The starting design is an 89-residue minibinder that rests two of its helices against an anti-sigma factor antagonist from Verrucomicrobiota. All structures and binding changes here come from computation, not from laboratory measurement.

Target sequence: MKPTVRTHPNAVVIELEGDADLATVPEFQKIVREQMKAGVKRLIIDFTKVTFVNTPVWAVVVEYYQHASSSGTEFALAGIQGRVDASFKIVRLGDFITHLPTVEAALTATDLTSKR

Starting design: SKEEEEEDDDDDEIEEIYEEKLQDRISFAEFLLRRAKKKGDDSKKVKKLEKALKEVKAAGGKKKFLAPRYRRAFRKLFRALRELIRDSN

The binder's second helix lays Phe28, Phe31 and Leu32 along the target helix bearing Thr55, Pro56, Ala59 and Val62. The binder's fourth helix brings Ile85 against target Val62 and Phe96. Each design is compared with the reference, the best design so far, which begins as this one.

The first design swaps asparagine 89 to glutamine, and the binder is predicted to track the reference closely. Asn89, at the binder's tip, has no lasting contact, and the longer amide only grazes target Ser69 and Ser70. The swap is not kept.

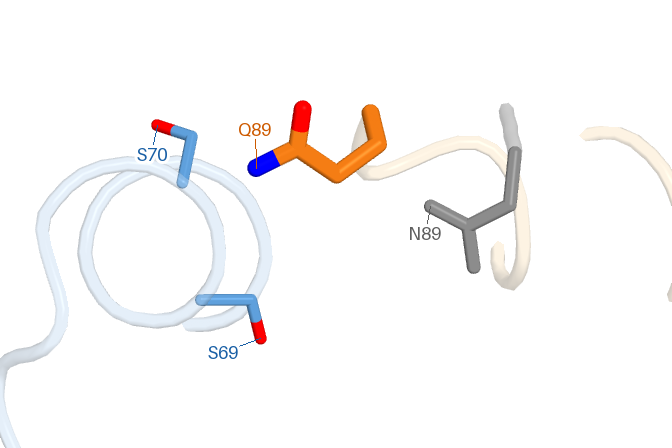
Asparagine 89 to glutamine near target Ser69 and Ser70, with the old binder overlaid on the new pose (old side chain gray, new orange, target residues blue). Dashes in these pictures mark polar contacts in a single prediction; a bond that most other predictions lack is treated as absent in the text.

For glutamate 13 to tyrosine, the prediction is no change in affinity. Glu13, in the second helix, forms a salt bridge with target Arg92 that neutral tyrosine cannot make. That bridge may be dispensable, although the variant's pose is uncertain. Glu13 stays.

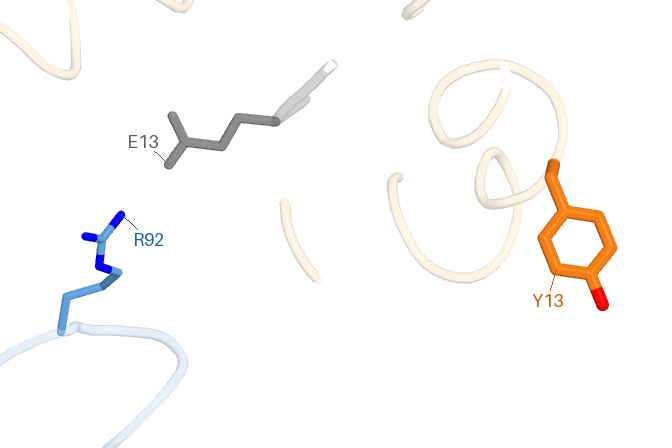
Glutamate 13 to tyrosine beside target Arg92, overlaid on the reference pose.

Swapping leucine 32 to lysine lowers the modelled affinity. Leu32 lies against target Ala59 and Val62, while the lysine variant cannot be placed reliably. A charge probably sits poorly on this nonpolar patch, and Leu32 remains.

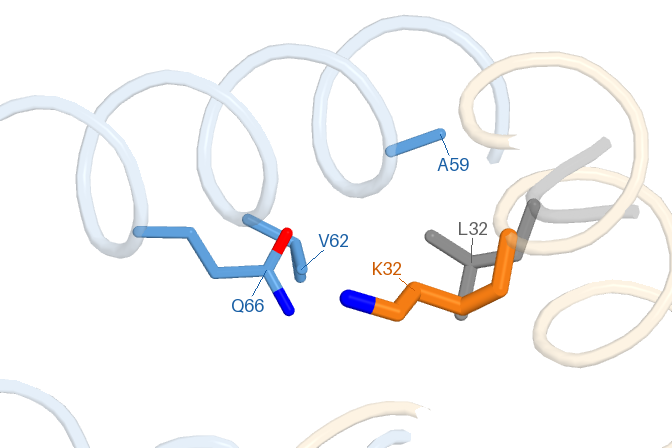
Leucine 32 to lysine near target Ala59, Val62 and Gln66, overlaid on the reference pose.

With lysine 39 to serine, predicted binding holds steady. Lys39 only brushes target Glu63, and serine makes no lasting contact, so there seems little to lose. Nearby, binder Arg35 shifts its packing from target Glu63 to Val60. The reference is unchanged.

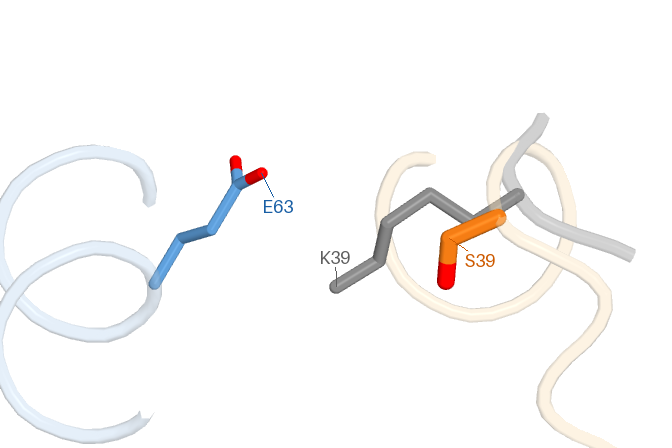
Lysine 39 to serine near target Glu63.

With phenylalanine 28 to alanine, the binder is expected to bind less tightly. The ring nestles among target Thr55, Trp58, Ala59, Val62, Val91 and Leu93. The variant has no dependable pose, but a methyl group would presumably leave this largely hydrophobic pocket unfilled. Phe28 stays.

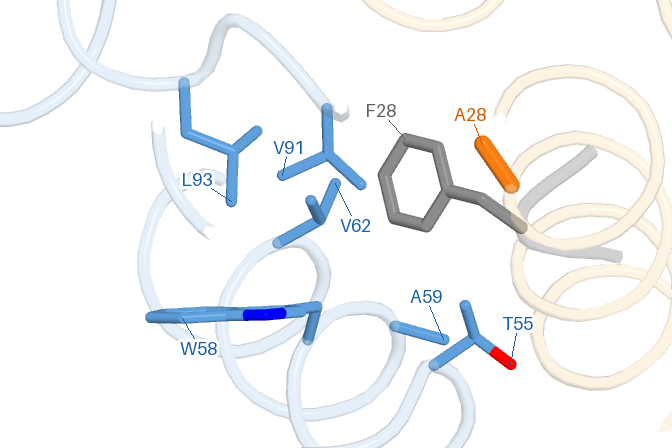
Phenylalanine 28 to alanine among target Thr55, Trp58, Ala59, Val62, Val91 and Leu93, overlaid on the reference pose.

The isoleucine 85 to glutamine design shows poorer predicted binding. Ile85 sets its branched side chain against target Val62 and Phe96, and its backbone hydrogen-bonds to Gln66. The new pose is uncertain, though a polar amide is a plausible mismatch for those greasy neighbors. The swap is dropped.

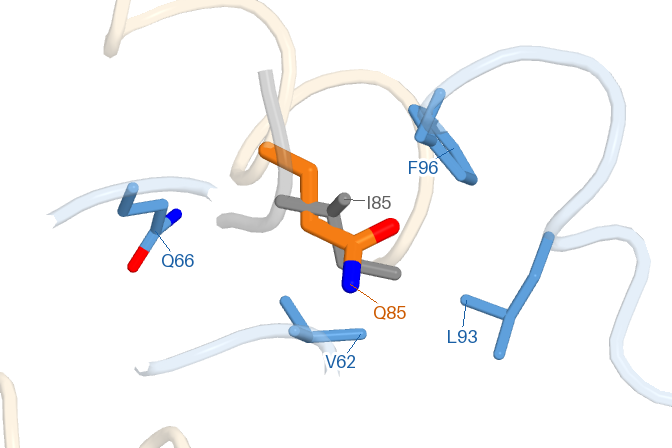
Isoleucine 85 to glutamine near target Val62, Gln66, Leu93 and Phe96.

Once phenylalanine 31 is swapped to tryptophan, the binder is predicted to outbind the reference. Phe31 touches target Pro56 and Ala59, whereas the larger ring keeps Pro56 and reaches Leu22. Binder Ser27 also gains a hydrogen bond to target Thr55, and binder Arg35 moves its packing from Glu63 to Ala59 and Val60. The benefit could come from the ring or from these adjustments. This design becomes the reference.

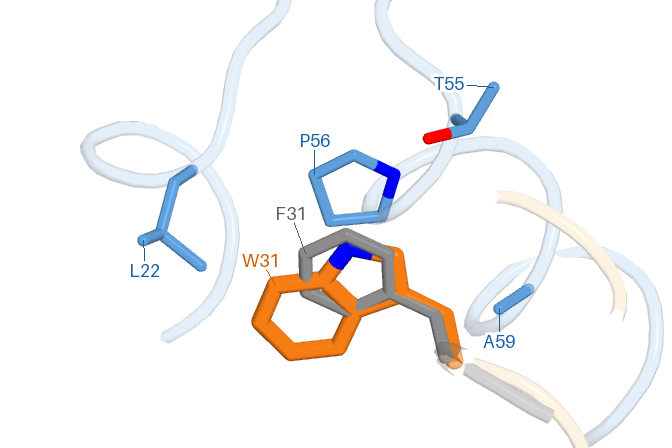
Phenylalanine 31 to tryptophan near target Leu22, Thr55, Pro56 and Ala59.

The next design pairs tryptophan 31 to aspartate with phenylalanine 78 to glutamine, and the predicted outcome is a large gain of affinity. Asp31 gives up target Leu22, stays against Pro56, and both touches and hydrogen-bonds to Thr55, while binder Ser27 loses its own bond to that threonine. In the fourth helix, Phe78 leans on target Arg92, which Gln78 scarcely reaches. A carboxylate may suit the hydroxyl at the start of this target helix, but neither swap is tested alone, so the credit cannot be divided. Both enter the reference.

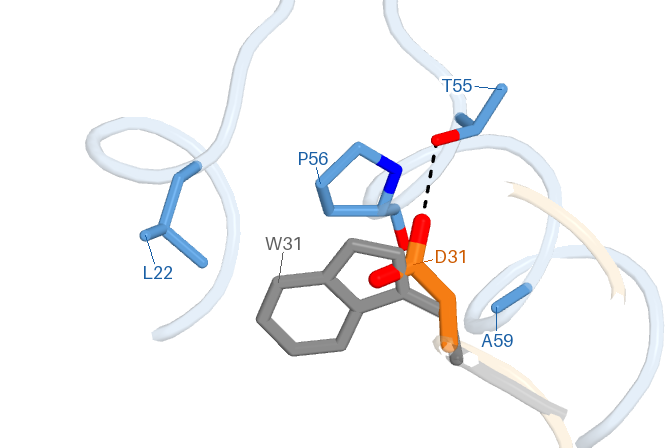
Tryptophan 31 to aspartate near target Leu22, Thr55, Pro56 and Ala59.

Swapping isoleucine 85 to phenylalanine sharply decreases the computed affinity. The ring meets the same target residues that Ile85 does in this reference, Val62, Leu93 and Phe96, but the backbone hydrogen bond to Gln66 disappears. Its bulk may push the helix out of position. Together with the glutamine result, this suggests that both shape and hydrophobicity matter here. Ile85 stays.

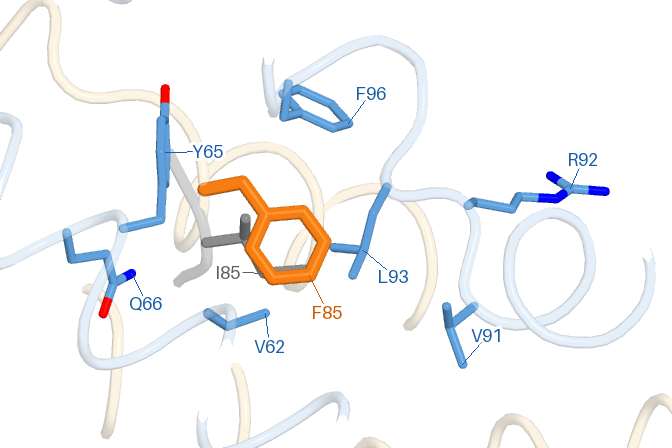
Isoleucine 85 to phenylalanine amid target Val62, Tyr65, Gln66, Val91, Arg92, Leu93 and Phe96.

With aspartate 24 to glutamate, modelled binding improves. Asp24, in the second helix, is only in glancing contact with target Thr55 and Ile90. One methylene longer, Glu24 rests on Ile90 and hydrogen-bonds to Ser87, and either contact could contribute. The reference takes Glu24.

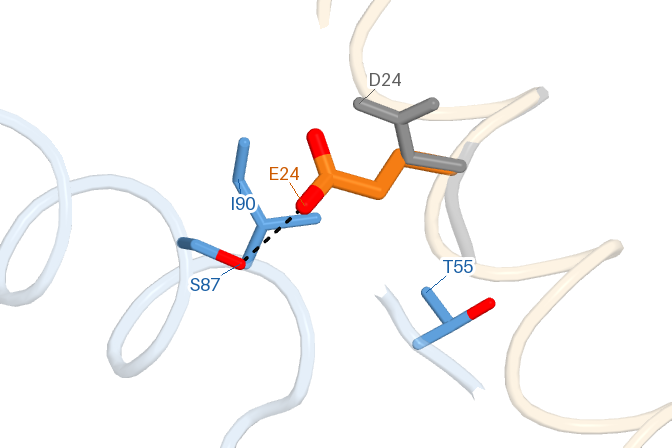
Aspartate 24 to glutamate near target Thr55, Ser87 and Ile90.

With arginine 25 to valine, the binder is expected to bind more tightly. Arg25 hydrogen-bonds to the backbone of target Ile90, but it also lies against target Arg92, bringing two positive charges together. Valine simply sits against Ile90. Relief from repulsion, along with a nonpolar contact, probably outweighs the lost bond. Val25 is carried forward.

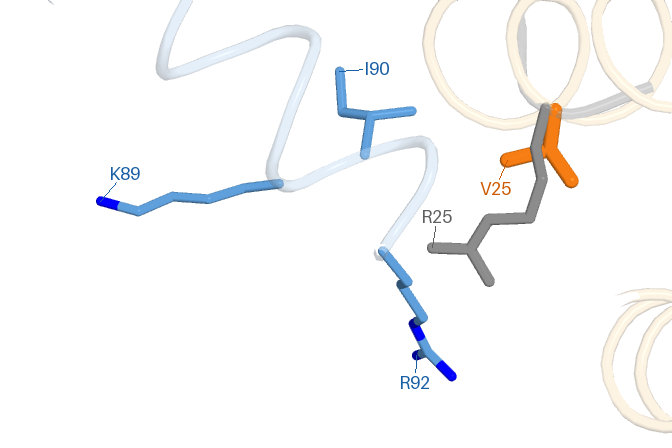
Arginine 25 to valine near target Lys89, Ile90 and Arg92.

The phenylalanine 28 to tryptophan design shows far poorer predicted binding. Phe28 occupies the pocket lined by target Thr55, Trp58, Val62, Val91 and Leu93, and no trustworthy pose emerges for the larger ring. Since alanine also does worse, the pocket appears sized for something close to phenylalanine, which is retained.

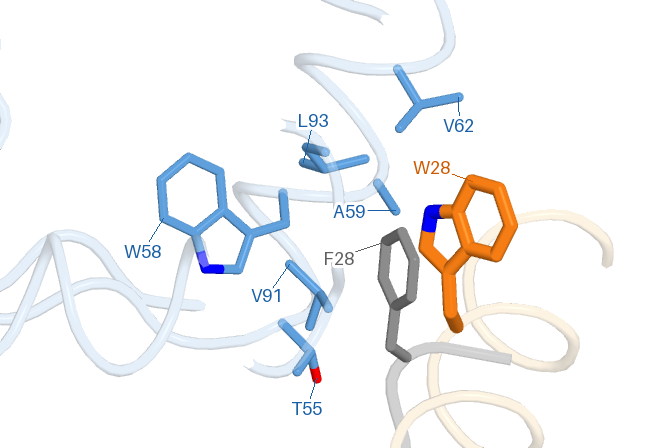
Phenylalanine 28 to tryptophan among target Thr55, Trp58, Ala59, Val62, Val91 and Leu93, overlaid on the reference pose.

With glutamate 4 to alanine and asparagine 89 to glutamine both included, the binder is predicted to stay level with the reference. Neither position, one in the first helix and one at the chain's end, holds a contact with the target before or after. Neither swap is kept.

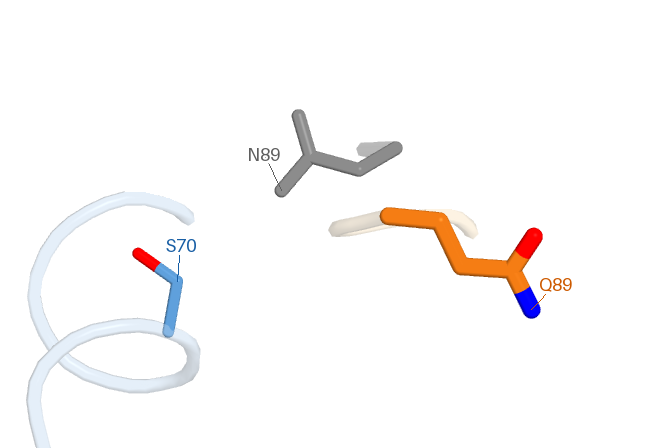
Asparagine 89 to glutamine near target Ser70.

For glutamate 24 to threonine, the predicted outcome is essentially unchanged affinity. Threonine loses the contact and hydrogen bond with target Ser87 but still lies against Ile90. This suggests that reaching Ile90, which aspartate hardly does, matters more than the bond. Glu24 remains.

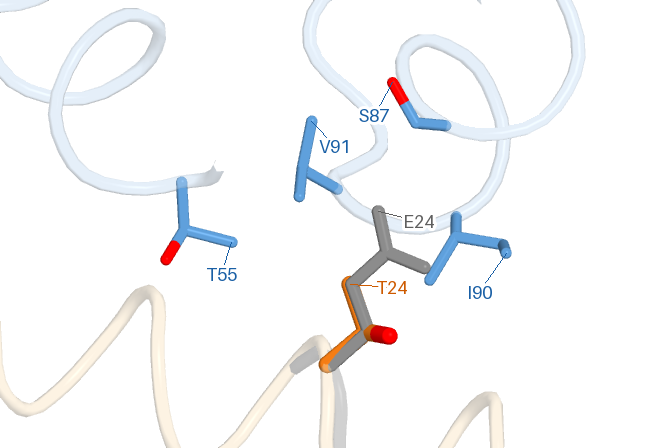
Glutamate 24 to threonine near target Thr55, Ser87, Ile90 and Val91.

Swapping lysine 21 to aspartate decreases the modelled affinity. Both side chains touch target Ile90, and the variant even adds contacts elsewhere, including a salt bridge from binder Arg82 to target Asp95. The contacts do not account for the loss. Lys21 stays.

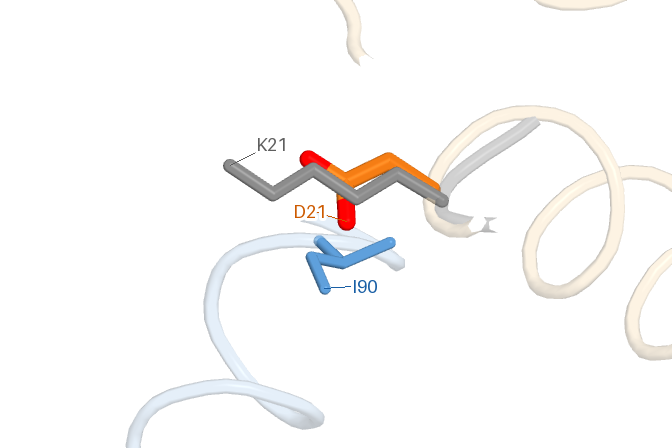
Lysine 21 to aspartate beside target Ile90.

With serine 27 to aspartate and arginine 35 to tyrosine together, predicted binding weakens. Asp27 presses on target Thr55, which serine only skims. Tyr35 keeps target Ala59 and adds Val60, but forfeits the arginine's hydrogen bond to Gln29 and salt bridge with Glu63. Binder Phe28 picks up Ala59, while binder Ser88 leaves Gln66. The lost polar links are a plausible cause, though the two swaps cannot be separated. Both are dropped.

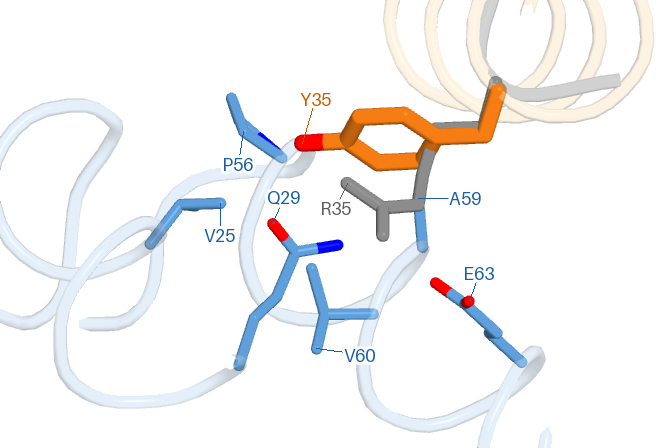
Arginine 35 to tyrosine near target Val25, Gln29, Pro56, Ala59, Val60 and Glu63.

The best design overall carries aspartate 24 to glutamate, arginine 25 to valine, phenylalanine 31 to aspartate and phenylalanine 78 to glutamine. It is predicted to bind far better than the start, with a confidently modelled interface.

Final design: SKEEEEEDDDDDEIEEIYEEKLQEVISFAEDLLRRAKKKGDDSKKVKKLEKALKEVKAAGGKKKFLAPRYRRAFRKLQRALRELIRDSN

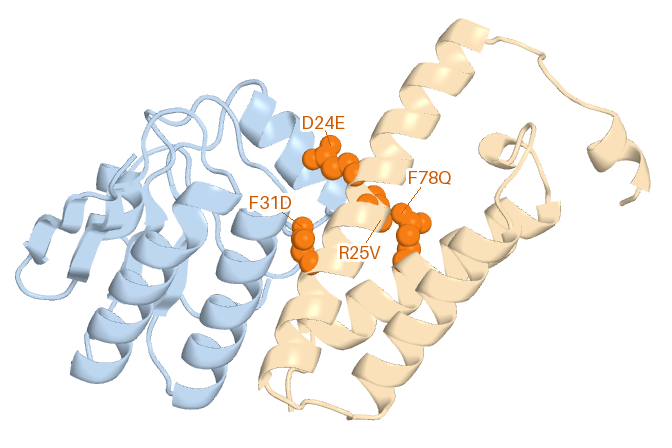
The final complex, with the target pale blue, the binder pale orange and side chains that differ from the start as orange spheres.

The predictions favor a closely fitted hydrophobic core: binder Phe28 in the pocket around target Trp58, Val91 and Leu93, Leu32 on Ala59 and Val62, and Ile85 on Val62, Leu93 and Phe96 with its backbone bonded to Gln66. They argue against a much smaller or larger side chain at 28, lysine at 32, and a polar amide or aromatic ring at 85.

Around that core, they favor covering target Ile90 with glutamate or threonine at binder position 24 and a small nonpolar residue at 25, where a positive charge would crowd target Arg92. Lysine is preferred to aspartate at 21. Asp31 facing target Thr55, and Gln78, are supported as a pair, and Arg35 is worth keeping, more tentatively, for its links to target Gln29 and Glu63. Binder positions 4, 13, 39 and 89 appear indifferent to the swaps tried.